Our target was the addiction module toxin RelE: MYEAVFSNEFKKQLKKLKKKDKSMYERLEKKIKNILIEPSHFKHLRNVLKDEQRTQLGPFVLRFKVSENRIYFITFRHHDFAY

Our starting antibody Fv, numbered sequentially along each chain, was: VH: EVQLVESGGGLVQPGGSLRLSCAASGFTLSDYYIHWVRQAPGKGLEWVASIFAGDGDTYYADSVKGRFTISADTSKNTAYLQMNSLRAEDTAVYYCARSAGLNFAYWGQGTLVTVSS VL: DIQMTQSPSSLSASVGDRVTITCRASQRVSDSSDVAWYQQKPGKAPKLLIYSTSRLYSGVPSRFSGSRSGTDFTLTISSLQPEDFATYYCQQESIILPGTFGQGTKVEIK

Predicted starting complex, target first:
């Protein structure tokens, strides 16, 4: 099982989401738990930072990075603003 | 082998201060969250504070905000809990724990803090 | 923000009995809500048994199981062993702050 680490931006996005769209917050929470159990099931994109991965949740993109026993959750943004 | 060893507990008067240590071995402290969880005599478990030692991000239970400070010294692989303005209700065994995912998989043996006149 | 209320507070049972402990959320919980279960023996630190509601932690005997029905989370010991006499705690799993613990259920020998 992997250790979850959340960026400051991600924490802000979670706070906003919990207030404004509780249903999406709950879906994101479930997705995060599933990623921590088996991160290899999720899409990823190569970039200059290496090993950064992405997955979709409706119109949103969840960006995360797997490093050793840790998963860094970077952002959760609408796909128009995720890149 | 992952190990956590608490120290620094003892008897202190109300209003006093005490600093607890959590010496970690078998893992690099800066890669994980470290938590303090306390248990009053004959009572249940209460989360107190957490730190991600890698970036210094901290969280506190409402019951201790403003009085307790969690910190870490990654060069010593040790986390600390500075407890100020101690009250009788702070009397407890204090455990440090490391997460595995969202859960407390590794615990120290605990250190007793007694706040009494 | 969600309190976890365990029941019963204590129970007496014999070796070989099936034991069920319930942890109930004080408010509506989402389908994504999960709990962990811990065992604690006197003078010892808690030991993680179950995470994500139903997943056995490494090294935990298969007689332990976890499940959920609505706002009720259940720990079951299918055939109680002498070493299972202990206090059991549930904890809400939370993605940012550690969740609250239940008050505990003491399992005693009959």
């Amino acid at each position: 099982m992997y250790e979850a680490v959340f960026s400051n931006e991600f924490k802000k996005q979670l706070k906003k989401l919990k207030k404004k769209d509780k249903s999406m917050y709950e879906r994101l929470e479930k997705k995060i738990k599933n990623i921590l159990i088996e991160p290899s099931h999720f899409k990823h994109l190569r970039n200059v930072l290496k090993d950064e991965q992405r997955t979709q949740l409706g119109p949103f993109v969840l960006r995360f990075k797997v490093s050793e026993n840790r998963i860094y959750f970077i952002t959760f943004r609408h796909h128009d603003f995720a890149y | 082998e992952v190990q956590l060893v608490e120290s620094g507990g003892g008897l202190v008067q109300p209003g006093g201060s005490l600093r607890l240590s959590c010496a970690a071995s078998g893992f690099t402290l800066s890669d994980y969250y470290i938590h303090w969880v306390r248990q009053a005599p004959g009572k249940g478990l209460e989360w107190v504070a957490s730190i991600f030692a890698g970036d210094g991000d901290t969280y506190y239970a409402d019951s201790v905000k403003g009085r307790f400070t969690i910190s870490a010294d990654t060069s010593k692989n040790t986390a600390y809990l500075q407890m100020n303005s101690l009250r009788a209700e702070d009397t407890a065994v204090y455990y440090c724990a490391r997460s595995a995912g969202l859960n407390f998989a590794y615990w120290g043996q605990g250190t007793l803090v007694t706040v009494s006149s | 923000d969600i309190q976890m209320t365990q029941s019963p507070s204590s129970l007496s049972a014999s070796v070989g009995d099936r034991v069920t402990i319930t942890c109930r959320a004080s408010q509506r919980v989402s389908d994504s809500s999960d709990v962990a279960w811990y065992q604690q023996k006197p003078g010892k630190a808690p030991k993680l048994l179950i995470y994500s509601t139903s997943r056995l932690y490494s090294g935990v005997p298969s007689r332990f199981s976890g499940s959920r029905s609505g706002t009720d989370f259940t720990l079951t010991i299918s055939s109680l062993q002498p070493e299972d006499f202990a206090t059991y705690y549930c904890q809400q799993e939370s993605i940012i702050l550690p969740g609250t613990f239940g008050q505990g259920t003491k399992v005693e020998i009959k």

Every structure and every effect on binding here came from computer prediction, with nothing measured at the bench.

## Step 1

If I had to sum up the prediction for VH L102→D, VL S33→I and VL Y51→G in a word, it'd be worse. VH L102 had rested against target K33 and L36, VL Y51 had touched target M1, and VL S33 had grazed target K33. The variant couldn't be placed reliably, perhaps because it gave up nonpolar surface. We kept the parent sequence.

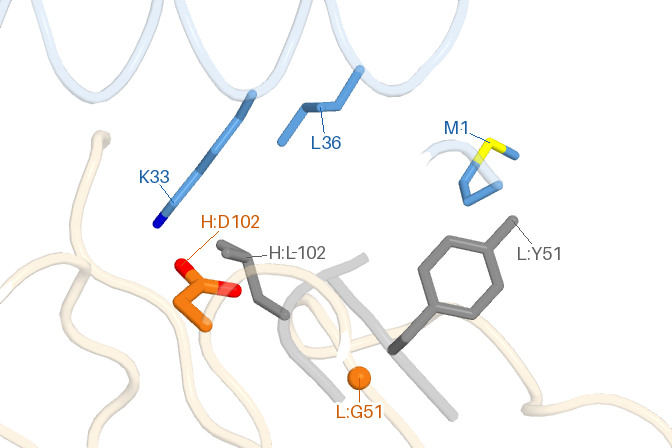
VH L102→D and VL Y51→G near target M1, K33 and L36, with old side chains gray, new ones orange and target residues blue. Each close-up shows one of several predicted models, with close polar atoms joined by dashes; the text goes by what most predictions agree on, which may be fewer bonds.

## Step 2

Let's talk about VH Y59→G with VL S33→T, which left predicted binding about the same. Glycine lost the tyrosine's hydrogen bond to target K11, though VH D57 now leaned against that lysine, possibly compensating. VL T33, like the serine, only brushed target K33. Neither mutation was kept.

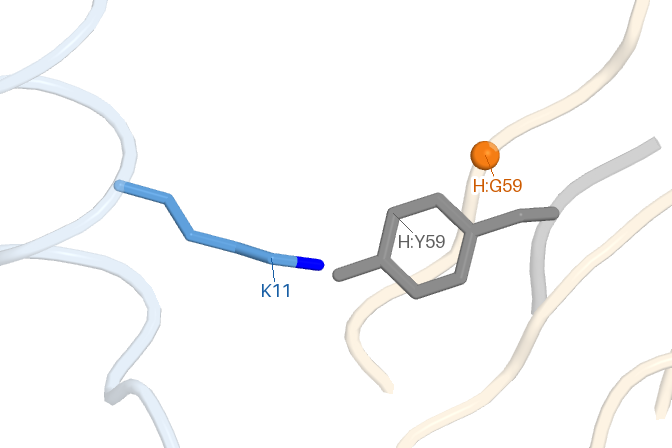
VH Y59→G beside target K11.

## Step 3

With VH G101→F in place, the binder was predicted to outbind the parent sequence. Glycine had offered a backbone hydrogen bond to target Y2. Phenylalanine preserved it and laid a ring against target M1, K33, L36 and I37. Covering that largely greasy patch in CDR-H3's reach probably explained the gain. This became the parent sequence.

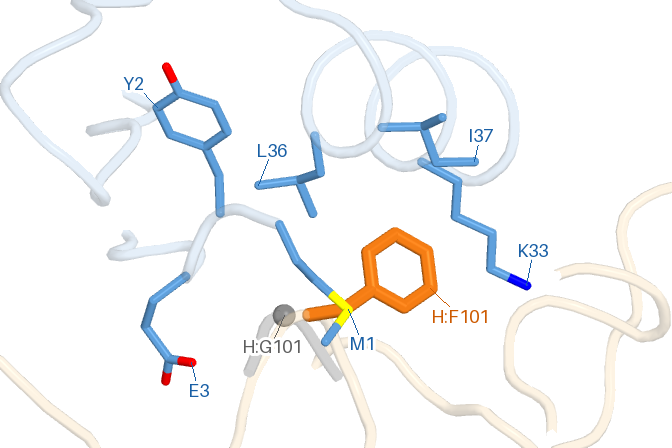
VH G101→F among target M1, Y2, E3, K33, L36 and I37.

## Step 4

VL D34→I was expected to leave binding roughly as it was. A salt bridge to target K33 gave way to nonpolar contact with the same lysine. Lysine has a hydrocarbon stem beneath its charged tip, so either partner may have served. We stayed with the parent sequence.

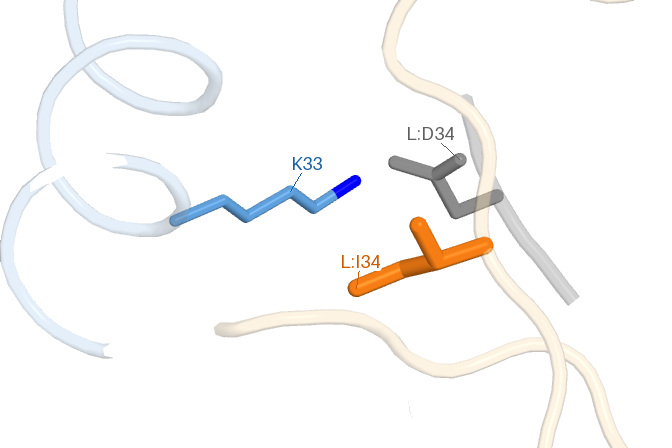
VL D34→I beside target K33.

## Step 5

For VH F52→W, VH D57→H and VL S32→K, we expected binding far weaker than the parent sequence's. VH F52 had touched target V5, VH D57 had paired with target K11, and VL S32 had sat against target E26, K30 and K33. No dependable complex emerged. Added bulk, a lost salt bridge or a lysine facing lysines could each have contributed, and we dropped all three.

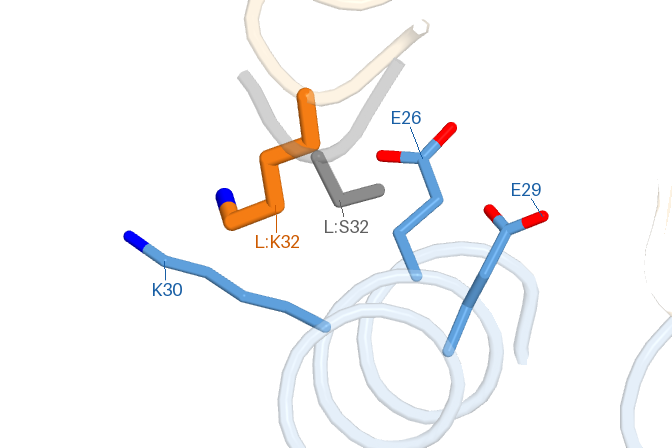
VL S32→K near target E26, E29 and K30.

## Step 6

The predicted verdict on VH A100→G with VL D34→T: greatly improved. Alanine had touched target M1, whereas glycine only skimmed target M1 through A4. Threonine replaced the salt bridge to target K33 with a hydrogen bond. Elsewhere, VH Y33 reached target V5 and VH L102 reached target L36. Removing a methyl may have let CDR-H3 settle better, but the credit belonged to the pair. Both entered the parent sequence.

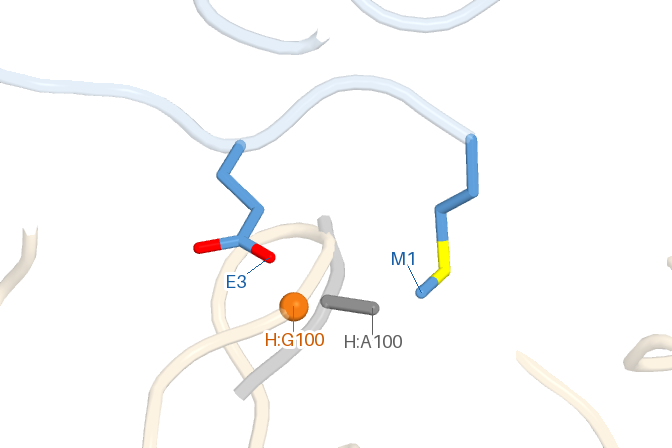
VH A100→G near target M1 and E3.

## Step 7

In a word, the prediction for VH R98→K with VH G100→H was worse. Lysine preserved arginine's salt bridge to target E3. Histidine pressed against target M1, while VL L48 and VL Y57 lost touch with it, which suggested crowding at the target's N-terminus. The parent sequence stood.

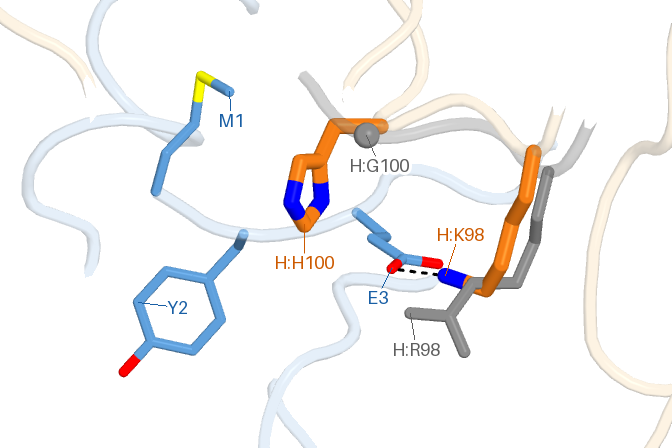
VH R98→K and VH G100→H near target M1, Y2 and E3.

## Step 8

Let's take VH G100→D with VH L102→E, which badly hurt predicted binding. The glycine had lain near target E3, and the leucine against target K33 and L36. The variant found no trustworthy placement. Plausibly, one acid was repelled by target E3 and the other suited a greasy surface poorly, echoing step 1. Neither was retained.

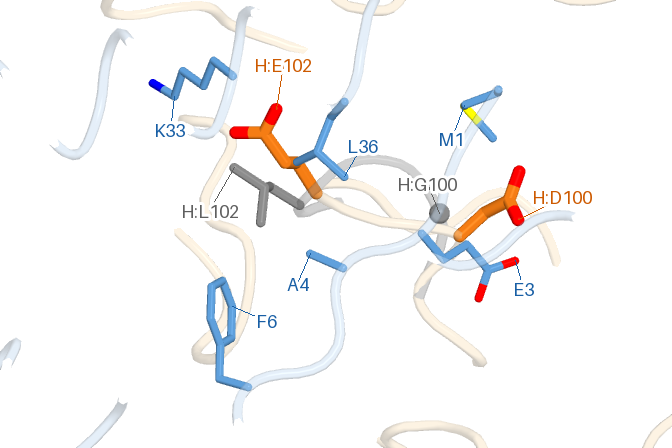
VH G100→D and VH L102→E near target M1, E3, A4, F6, K33 and L36, with the variant laid onto the earlier design's pose.

## Step 9

With VH D55→L and VH G100→Y, the binder was predicted to underperform the parent sequence. Leucine surrendered a salt bridge to target K11 and merely skirted target V5 through N8. Tyrosine met target M1, while the contacts of VL L48 with that methionine and VH Y33 with target V5 disappeared. Again, a ring at VH 100 may have been too large. We kept neither.

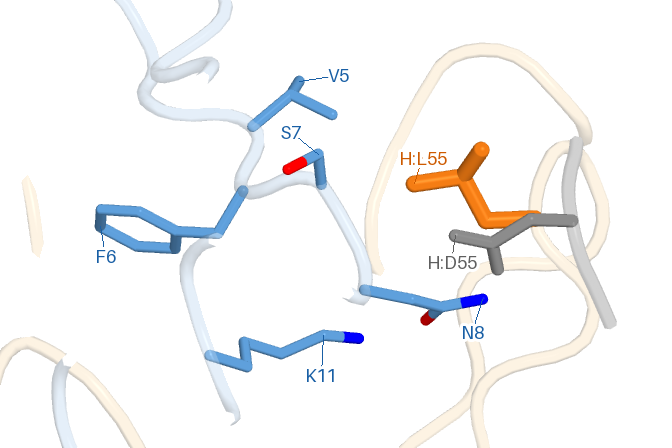
VH D55→L near target V5, F6, S7, N8 and K11.

## Step 10

VL S52→D with VL Y57→V was expected to leave binding about unchanged. Aspartate touched target I37 just as serine had, while valine lost the tyrosine's contact with target M1. That contact looked dispensable, although a backbone hydrogen bond gained between VH F101 and target Y2 may have offset it. The parent sequence remained.

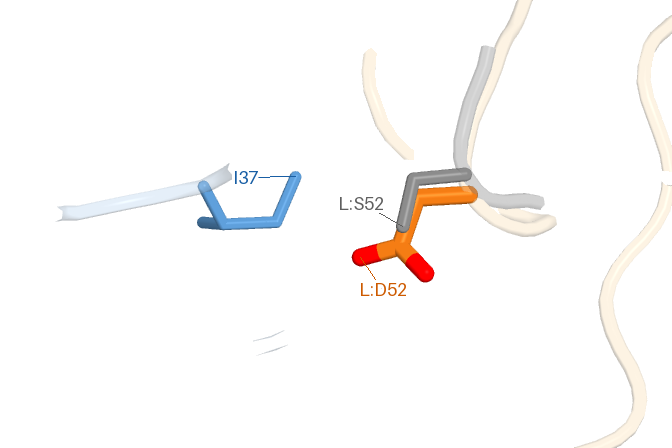
VL S52→D beside target I37.

## Step 11

For VH R98→S, VL S33→T and VL I96→W, we expected binding stronger than the parent sequence's. VL I96 had touched target L14, K18 and Y25. Tryptophan spread across target L14, K15 and K18, and made a backbone hydrogen bond with target K11. A broad ring plausibly suited that helix face of leucine and lysine stems. VL T33 still only grazed target K33.

VH S98 gave up the salt bridge to target E3, and VH D55 and VH D57 lost theirs to target K11. However, VH G100 and VH F101 gained backbone hydrogen bonds with target E3 and A4, respectively. We couldn't divide the credit, and all three mutations went forward.

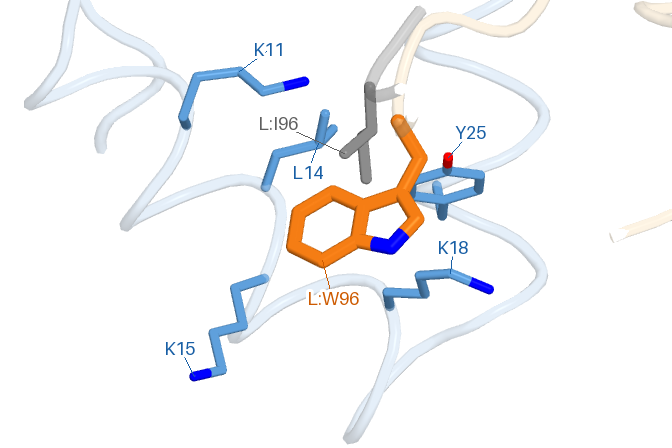
VL I96→W among target K11, L14, K15, K18 and Y25.

## Step 12

The computed verdict on VH Y33→L with VH G100→S: much worsened. Tyrosine had covered target V5 and hydrogen-bonded to the backbone of target F6; leucine, shorter and without a hydroxyl, did neither. Serine touched target E3 but lost glycine's backbone hydrogen bond. VH F52 also left target V5, so the hold on this strand probably loosened. We discarded both.

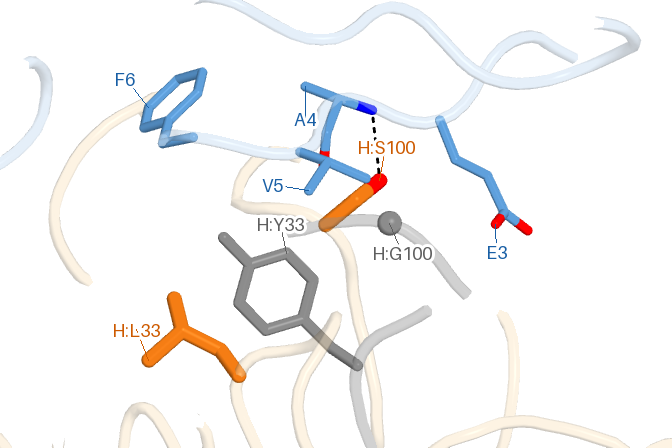
VH Y33→L and VH G100→S along target E3, A4, V5 and F6.

## Step 13

To sum up the prediction for VL S30→Y with VL S94→F: far worse. Tyrosine kept serine's contact with target E26 and added target K22, while VL 94 scarcely met target E29 before or after. Those local contacts didn't explain the drop. Farther off, VH F101 lost its backbone bond to target A4, hinting at a shifted fit. The parent sequence stayed.

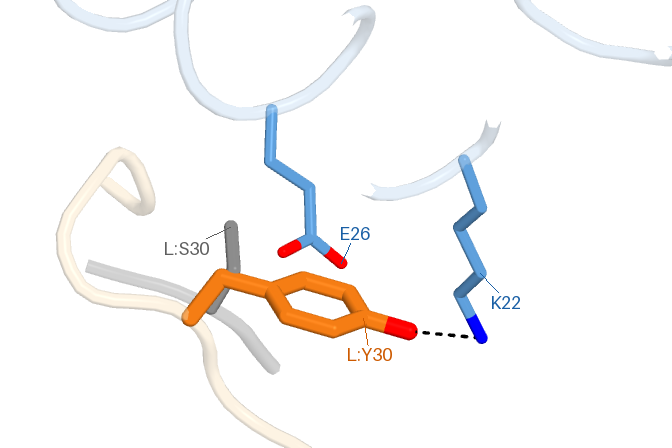
VL S30→Y near target K22 and E26.

## Step 14

Let's turn to VL Y57→W with VL S94→G, which sharply reduced predicted binding. Tryptophan touched target M1 as tyrosine had, and glycine, like serine, hardly reached target E29. The visible losses were remote, including VH Y33's hold on target V5 and F6. Glycine may have loosened CDR-L3, though the larger ring could also have been responsible. Neither was adopted.

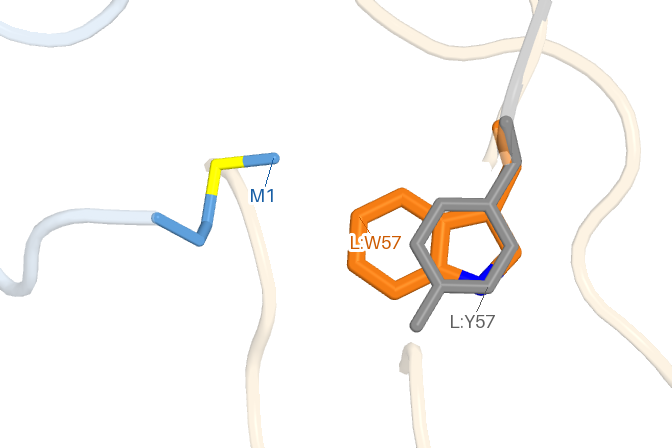
VL Y57→W beside target M1, with the old binder laid onto the new pose.

## Step 15

With VH F101→Y, VL S94→N and VL W96→Y, the binder was predicted to fall far short of the parent sequence. VH Y101 still touched target F6 but lost the backbone bond to target A4. VL Y96 kept target K15 and K18, but its smaller ring lost target L14, and the backbone bond with target K11 went too. VL N94 remained marginal to target E29. The salt bridges from VH D55 and VH D57 to target K11 returned, apparently without making up the loss. We kept the parent sequence.

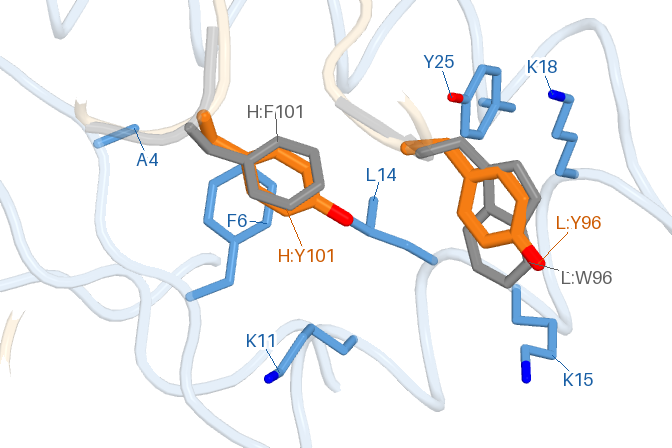
VH F101→Y and VL W96→Y with target A4, F6, K11, L14, K15, K18 and Y25.

## What this target favored

The best design came from step 11, with a confidently modelled interface and predicted binding far better than the start's. It carried VH R98→S, A100→G and G101→F, plus VL S33→T, D34→T and I96→W.

Its sequence was: VH: EVQLVESGGGLVQPGGSLRLSCAASGFTLSDYYIHWVRQAPGKGLEWVASIFAGDGDTYYADSVKGRFTISADTSKNTAYLQMNSLRAEDTAVYYCASSGFLNFAYWGQGTLVTVSS VL: DIQMTQSPSSLSASVGDRVTITCRASQRVSDSTTVAWYQQKPGKAPKLLIYSTSRLYSGVPSRFSGSRSGTDFTLTISSLQPEDFATYYCQQESIWLPGTFGQGTKVEIK

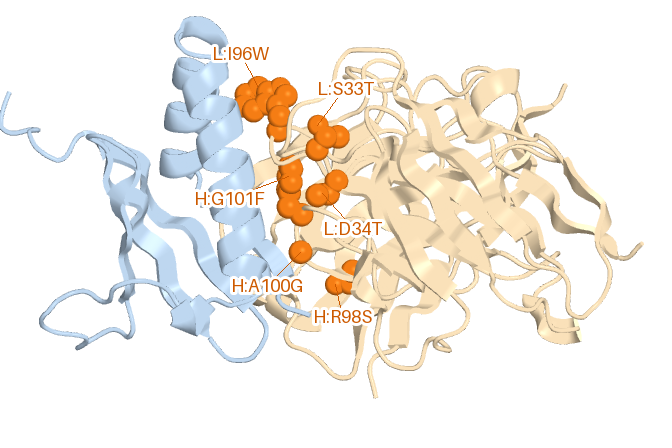
The whole final complex, with the target pale blue, the binder pale orange and side chains that differ from the start as orange spheres.

Along the target's strand from E3 to F6, the predictions favored backbone hydrogen bonds flanked by aromatic rings: glycine at VH 100, tyrosine at VH 33 and phenylalanine at VH 101, the only gain shown by a lone mutation. On the target's helices, they favored nonpolar bulk, with VL I95 against target L14, Y25 and I32, and VL W96 across target L14, K15 and K18. At VL 34, threonine served beside target K33, where a charge seemed unnecessary. Salt bridges to target E3 and K11 also looked expendable.

The predictions argued against replacing glycine at VH 100, putting acids at VH 102 or changing serine at VL 94, which may have supported its loop. Each of those changes came with other mutations, so these warnings remained inferences.